# Mutations in a minibinder against DNA polymerase III subunit gamma/tau

The target was DNA polymerase III subunit gamma/tau from Actinomycetes.

Target sequence: MDNLEAPTPQTSGSDLTLDAIKAEWNQLLDQLESRSRTLWLIFFDARLASFDGEVLKLDFRDADKFSTSHDFAFVRDQSKLAILEEIALSIYKVPIKIEVLEFNK

Starting binder sequence: SPPSPKQIQRRWYAVLMQVLPVLLRIAEVRRAGSGAKAKRIVRRLEKEAERIIAANNKAIESYKSLFYALGGYDFDLDQ

Here is the predicted structure of the unmutated complex.
Amino acid sequence: MDNLEAPTPQTSGSDLTLDAIKAEWNQLLDQLESRSRTLWLIFFDARLASFDGEVLKLDFRDADKFSTSHDFAFVRDQSKLAILEEIALSIYKVPIKIEVLEFNK
Amino acid sequence: SPPSPKQIQRRWYAVLMQVLPVLLRIAEVRRAGSGAKAKRIVRRLEKEAERIIAANNKAIESYKSLFYALGGYDFDLDQ
């Protein structure tokens, strides 16, 4: 019996990979800073945790390492994430959704 | 003597911890209302965040330079 099971096709409509996102991430941060240094400050130390072809997940473990506050989700709200998504579209030429990984409290 | 990479990172997070409470307060005010008084309070808080950032620009620029030199998003002094 041959091994006939092919990998499941990705549902993503793009070839964009996490490594490709990483390669231009400093350009994204520069554009964010040019819009608002405050916005840049709250996203600058993100780690790029994963990308599934549609959703990029950001990890802020470094900021939380030096803080006991647990309501940073209020600061990293959807309106600010939408700005990141807008800049990402201009750089990567495909839509990506950006989400923040939740940590323990 | 010049600060170590860890000292630069710690000074950066100290600035972030000063700014974040102001940004949290902005979010709270916006959730509580959208009238002229809420907009005025938000504008004052935004100027306060800008003042904190400007007062700490040296620490911010030092960390930015370190972060870019170490490869950005893969930056880790303690991993």
């Amino acid at each position: 019996m041959d091994n006939l099971e092919a990998p499941t096709p990705q549902t993503s409509g793009s070839d964009l990979t996490l490594d490709a996102i990483k390669a231009e991430w400093n350009q994204l941060l520069d554009q964010l800073e040019s819009r608002s240094r405050t916005l840049w400050l709250i996203f600058f130390d993100a780690r790029l945790a994963s990308f599934d072809g549609e959703v990029l997940k950001l990890d802020f473990r470094d900021a939380d390492k030096f803080s006991t506050s647990h309501d940073f989700a209020f600061v990293r709200d959807q309106s600010k994430l939408a700005i990141l998504e807008e800049i990402a579209l201009s750089i990567y030429k495909v839509p990506i959704k950006i989400e923040v990984l939740e940590f323990n409290k | 003597s010049p600060p170590s990479p860890k000292q630069i990172q710690r000074r950066w997070y100290a600035v972030l911890m000063q700014v974040l409470p102001v940004l949290l307060r902005i979010a709270e005010v916006r959730r509580a209302g959208s009238g002229a008084k809420a907009k005025r309070i938000v504008r004052r808080l935004e100027k306060e965040a800008e003042r904190i950032i400007a007062a700490n620009n040296k620490a911010i620029e030092s960390y930015k330079s370190l972060f870019y030199a170490l490869g950005g998003y893969d930056f880790d002094l303690d991993q």

All structures and effects on binding were computed predictions, untested by experiment.

## Variant 1: W12->E

The mutation W12->E, in the binder's first helix, was expected to hurt binding relative to the starting design. Tryptophan had lain against target L41 and F44, whereas glutamate reached only F44. Binder D76 also lost its salt bridge to target R47. A charged side chain was probably a poor substitute for a broad ring on this hydrophobic patch. The starting design remained the reference, the best design so far and the basis for the next variant.

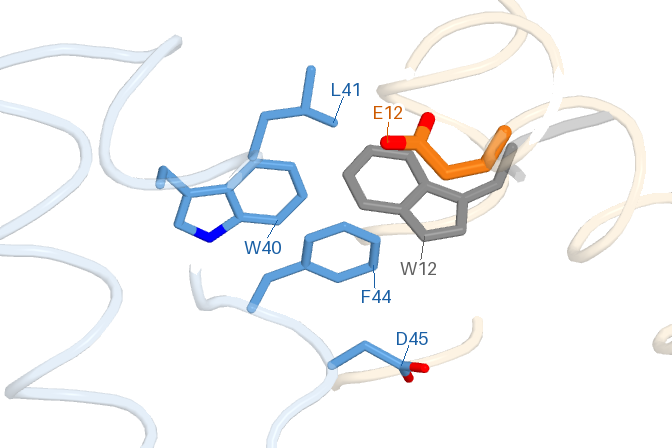
W12->E beside target W40, L41, F44 and D45, with the old side chain in gray, the new one in orange and target residues in blue. Dashes in these pictures mark polar contacts in a single prediction; some don't hold up in repeat predictions, and the text doesn't count them.

## Variant 2: F67->R + Y68->R

Together, F67->R + Y68->R in the second helix were expected to help. Binder R67 kept the phenylalanine's contacts with target F44 and D45, adding a salt bridge to D45 and a hydrogen bond to the A46 backbone. Binder R68 stayed against target N26, bonded to its backbone and formed a salt bridge with D30. Elsewhere, binder A27 lost its contact with target F74.

Long, positive side chains plausibly suited this acidic region, although the pairing left each mutation's share unknown. This variant became the reference.

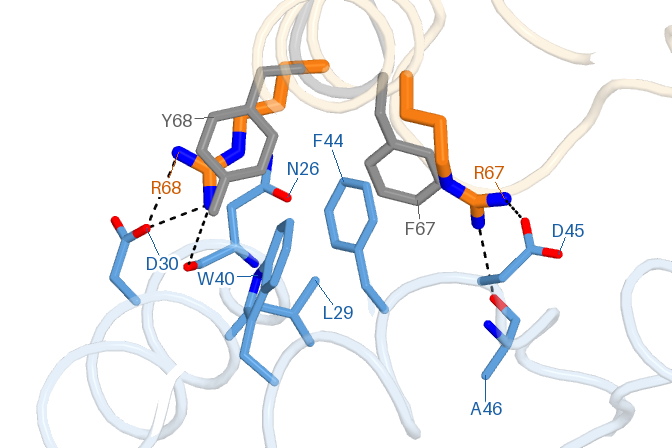
F67->R + Y68->R among target N26, D30, F44, D45 and A46.

## Variant 3: R31->K

Little change was predicted for R31->K in the first helix. Arginine had rested on target F74, while lysine found no steady partner, which suggested that the contact contributed little. The reference kept R31.

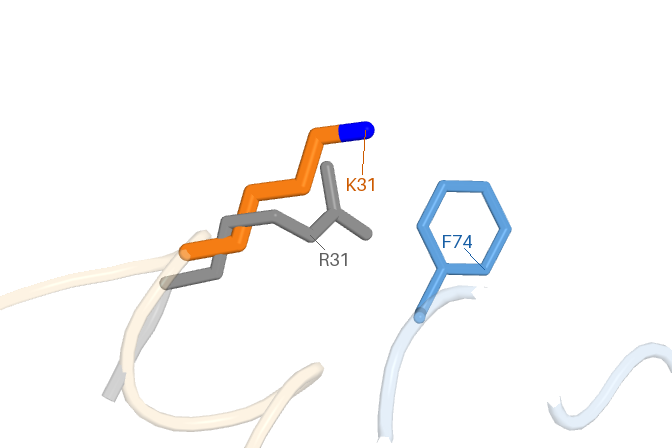
R31->K near target F74.

## Variant 4: P21->S

P21->S, also in the first helix, was expected to help. Both proline and serine only grazed target F72, so their own contacts did not explain the gain. Elsewhere, binder M17 reached target A63, binder L24 reached target H70, and binder R67 bonded to the backbone of target D45. Binder F75 lost a backbone hydrogen bond to target R47.

Proline cannot donate a helical backbone hydrogen bond, and removing it may have let the helix settle better against the target. S21 was carried forward with both arginines as the new reference.

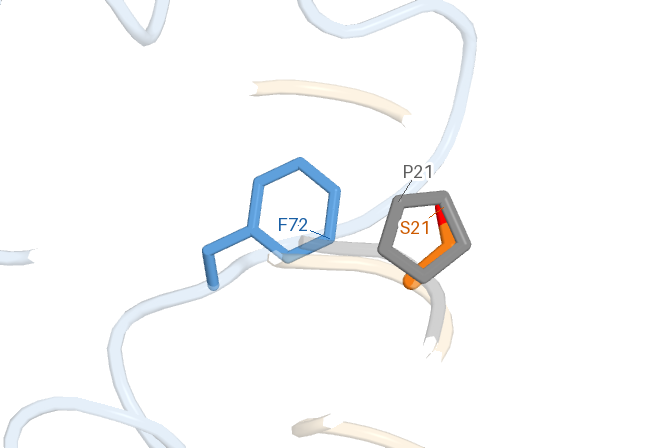
P21->S near target F72.

## Variant 5: Y63->L

In the second helix, Y63->L was expected to hurt. Leucine still touched target F44, as tyrosine had, and binder L16 and L20 gained hydrophobic contacts. However, binder R67 lost its bond to the target D45 backbone, and binder R68 lost its packing and backbone bond with target N26. The aromatic ring may have seated this end of the helix better. The reference retained Y63.

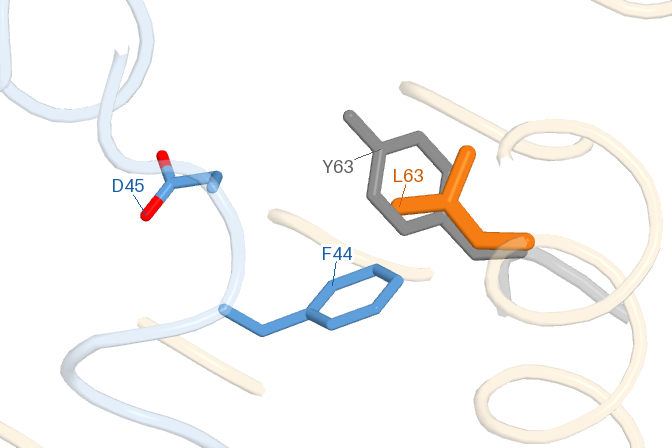
Y63->L beside target F44 and D45.

## Variant 6: K64->L

The neighboring mutation K64->L was expected to hurt binding. Lysine had lain along target W40 and F44 while forming a salt bridge with target E33. Leucine preserved the ring contacts but could not pair with the acid. Among other shifts, binder W12 lost target W40, and binder R67 traded its packing and backbone bond at target D45 for a salt bridge. Lysine probably fitted because it offered both a hydrocarbon stem and a charged tip, and it stayed in the reference.

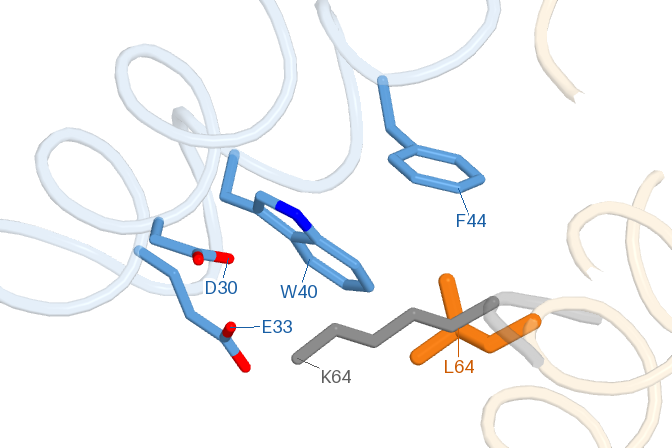
K64->L with target D30, E33, W40 and F44.

## Variant 7: R67->I + R68->T

The pair R67->I + R68->T was expected to leave binding about the same. Isoleucine touched target F44 but lacked the arginine's hydrogen bonds to the backbone of target F44, D45 and A46. Threonine gave up the contacts with target N26 and D30.

Meanwhile, binder L16 and L20 reached target I42, and L20 also met target V75. Either this packing compensated, or the arginines' polar contacts mattered less than they appeared to. The reference was unchanged.

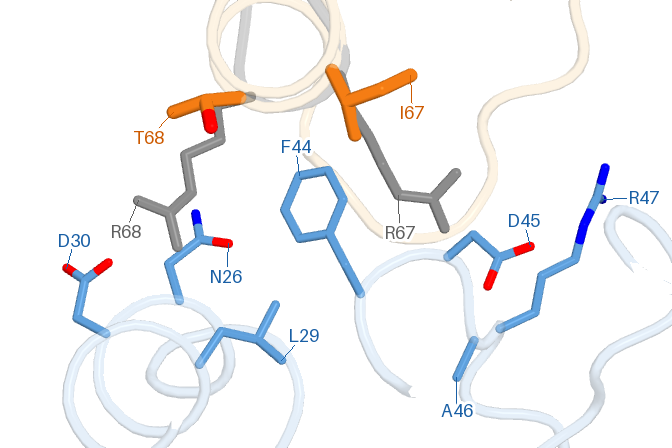
R67->I + R68->T among target N26, D30, F44, D45 and A46.

## Variant 8: I53->Y + R67->K

Combining I53->Y + R67->K in the second helix was expected to hurt. Isoleucine had fitted against target R37, T38 and L41, whereas tyrosine lost R37 and added a hydrogen bond to T38. Lysine kept the arginine's interactions with target F44 but not those with D45 and A46. The bulkier ring, the shorter basic side chain or both could have been responsible. Neither mutation was kept.

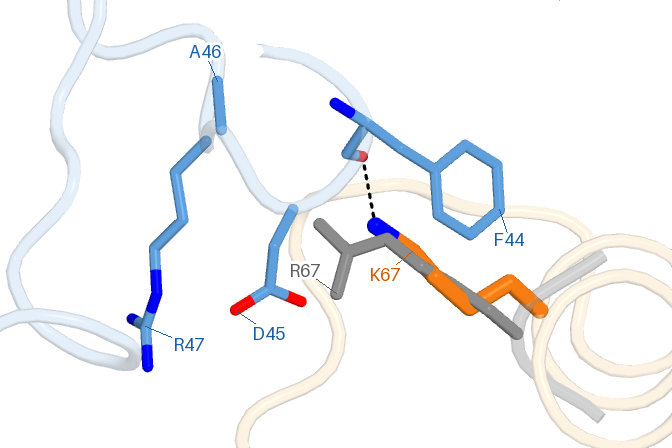
R67->K beside target F44, D45, A46 and R47.

## Variant 9: L20->Y

L20->Y in the first helix was predicted to be roughly neutral. Leucine had touched only target F72. Tyrosine also reached target I42, V75 and R76, with hydrogen bonds to R76 and the I42 backbone, while binder M17 lost target A63. The richer contacts brought no clear advantage, and L20 stayed.

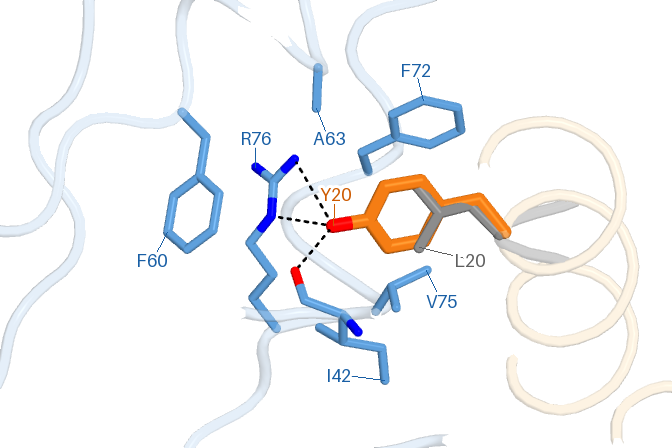
L20->Y among target I42, A63, F72, V75 and R76.

## Variant 10: S21->W

No appreciable effect was expected from S21->W. Where serine had grazed target F72, tryptophan lay against both H70 and F72, and binder L16 and L20 gained hydrophobic contacts. The similar outcome for such different side chains supported the idea that removing proline had been what mattered here. The reference kept S21.

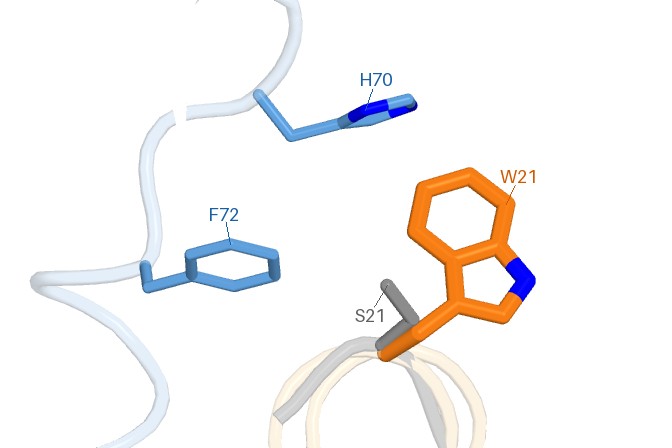
S21->W beside target H70 and F72.

## Variant 11: E61->D + R68->S

E61->D + R68->S in the second helix left predicted binding essentially unchanged. Aspartate preserved the salt bridge to target R37 without glutamate's close approach to the like-charged target E33. Serine lost target N26 and D30, and binder R67 lost its backbone bonds to target D45 and A46. Reduced repulsion might have offset those losses, or all the effects might have been small. Neither mutation was adopted.

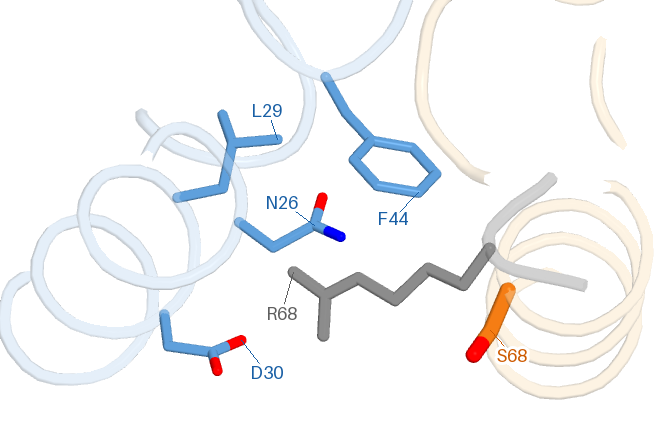
R68->S near target N26, L29, D30 and F44.

## Variant 12: E61->V

On its own, E61->V was expected neither to help nor to hurt. Valine merely brushed target R37, removing both the salt bridge to it and the repulsion from target E33. Between these opposite charges, glutamate had probably offered little net benefit. The reference stood.

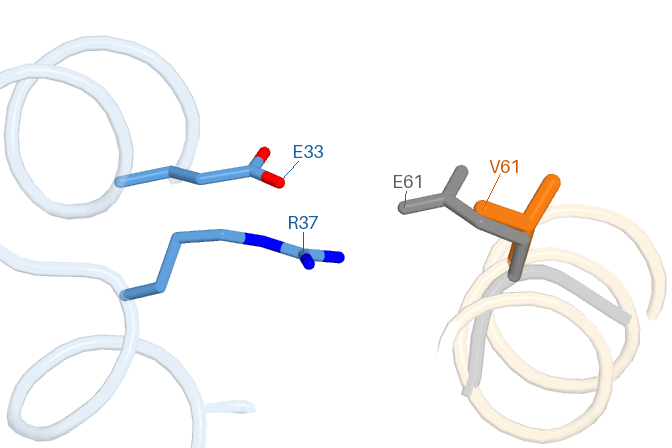
E61->V with target E33 and R37.

## Variant 13: A27->V + R68->V

The prediction for A27->V + R68->V was about level with the reference. In the first helix, V27 rested on target F74, which alanine had scarcely reached, and binder R31 also met that ring. Binder V68 lost the arginine's contacts with target N26 and D30. A gain at one site could have masked a loss at the other, and the pair was not carried forward.

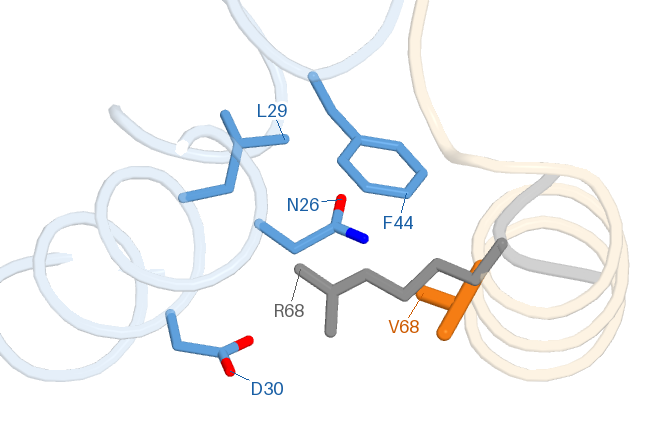
R68->V near target N26, L29, D30 and F44.

## Variant 14: R68->Y

Restoring the original residue with R68->Y was expected to make little difference. Tyrosine touched target N26 and F44 and replaced the salt bridge to target D30 with a hydrogen bond. Binder R67 lost its bond to the target A46 backbone. The outcome suggested that the gain in variant 2 owed more to position 67, although this comparison was made with S21 present. R68 remained in the reference.

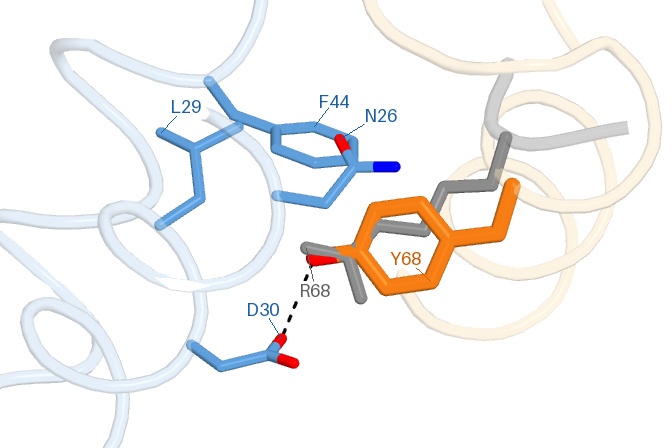
R68->Y beside target N26, L29, D30 and F44.

## Variant 15: L20->V

With L20->V, binding was expected to stay much the same. Valine kept the contact with target F72 and added D71 and V75. Contacts shifted along the first helix: binder Q9 and R10 gained target F66, while binder M17 lost target A63 and F66. Position 20 seemed to tolerate hydrophobic side chains of varied size, and leucine was retained.

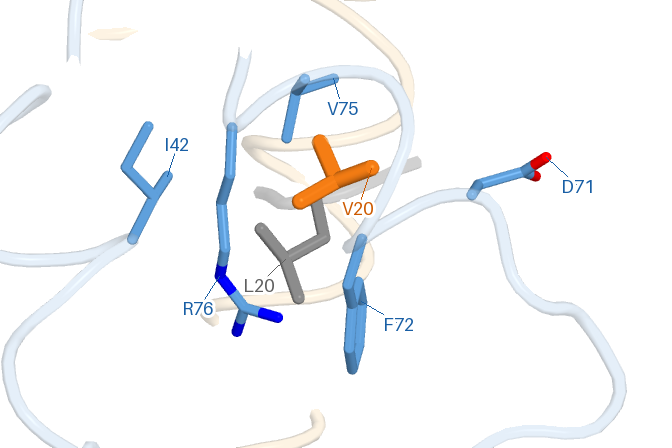
L20->V among target I42, D71, F72, V75 and R76.

## Variant 16: Y73->L

In the loop after the second helix, Y73->L was predicted to have little effect. Leucine lost the tyrosine's hydrogen bonds to target N26 and the K22 backbone, but stayed against target K22 and W25 and reached L48. Nonpolar contact appeared sufficient here. The reference kept Y73.

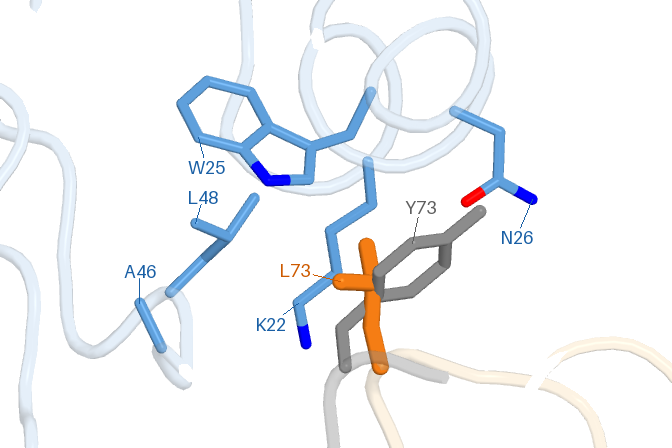
Y73->L beside target K22, W25, N26 and L48.

## Variant 17: M17->Y + L24->E

The first-helix pair M17->Y + L24->E was expected to hurt. Methionine had touched target A63, F66, S67 and F72, of which tyrosine kept only F72. Leucine had nestled among target H70, F72, F74 and V75, whereas glutamate touched F74 and hydrogen-bonded to H70. A rigid ring and a charge probably matched this largely hydrophobic surface less well, though their effects were not separated. Both mutations were discarded.

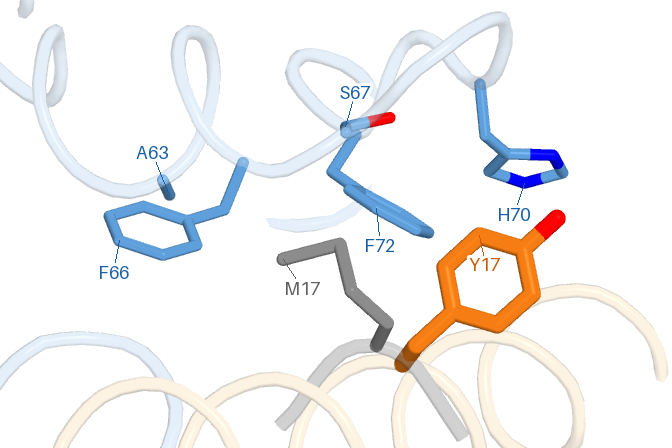
M17->Y among target A63, F66, S67, H70 and F72.

## The design carrying P21->S + F67->R + Y68->R

Variant 4 was the best design overall. Together, its three mutations were expected to help binding greatly relative to the starting design.

Final binder sequence: SPPSPKQIQRRWYAVLMQVLSVLLRIAEVRRAGSGAKAKRIVRRLEKEAERIIAANNKAIESYKSLRRALGGYDFDLDQ

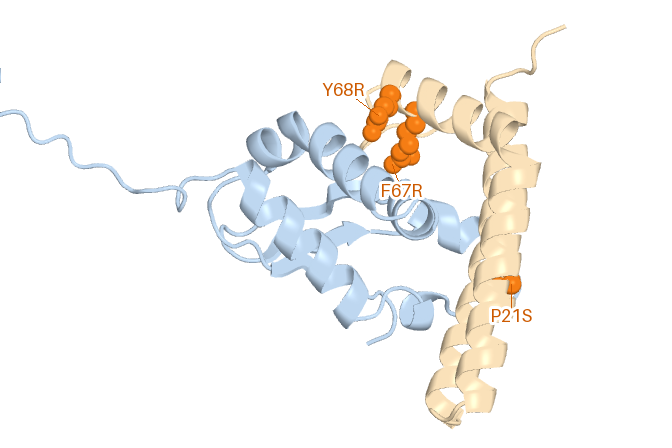
The final complex, with the target in pale blue, the binder in pale orange and the side chains from P21->S + F67->R + Y68->R as orange spheres.

## What the target wanted from a binder

The predictions favored hydrophobic coverage of two target regions. Binder W12, L16, I53, I60 and Y63 covered the area around target W40, L41 and F44, with the aromatic rings at 12 and 63 preferred over the replacements tried. Binder M17, L20, L23 and L24 supplied nonpolar side chains to the surface around target F66, F72 and V75.

They also favored a residue other than proline at binder position 21, and lysine at 64 to span the target's aromatic rings and reach its E33. Arginine at binder position 67 suited the target backbone from F44 to A46, although isoleucine did about as well when paired with T68. Binder positions 20, 31, 61, 68 and 73 tolerated substitution, and added contacts alone did not ensure a predicted gain.

The changes to avoid, according to the predictions, were glutamate at binder position 12, leucine at 63 or 64, and the combinations I53->Y + R67->K and M17->Y + L24->E.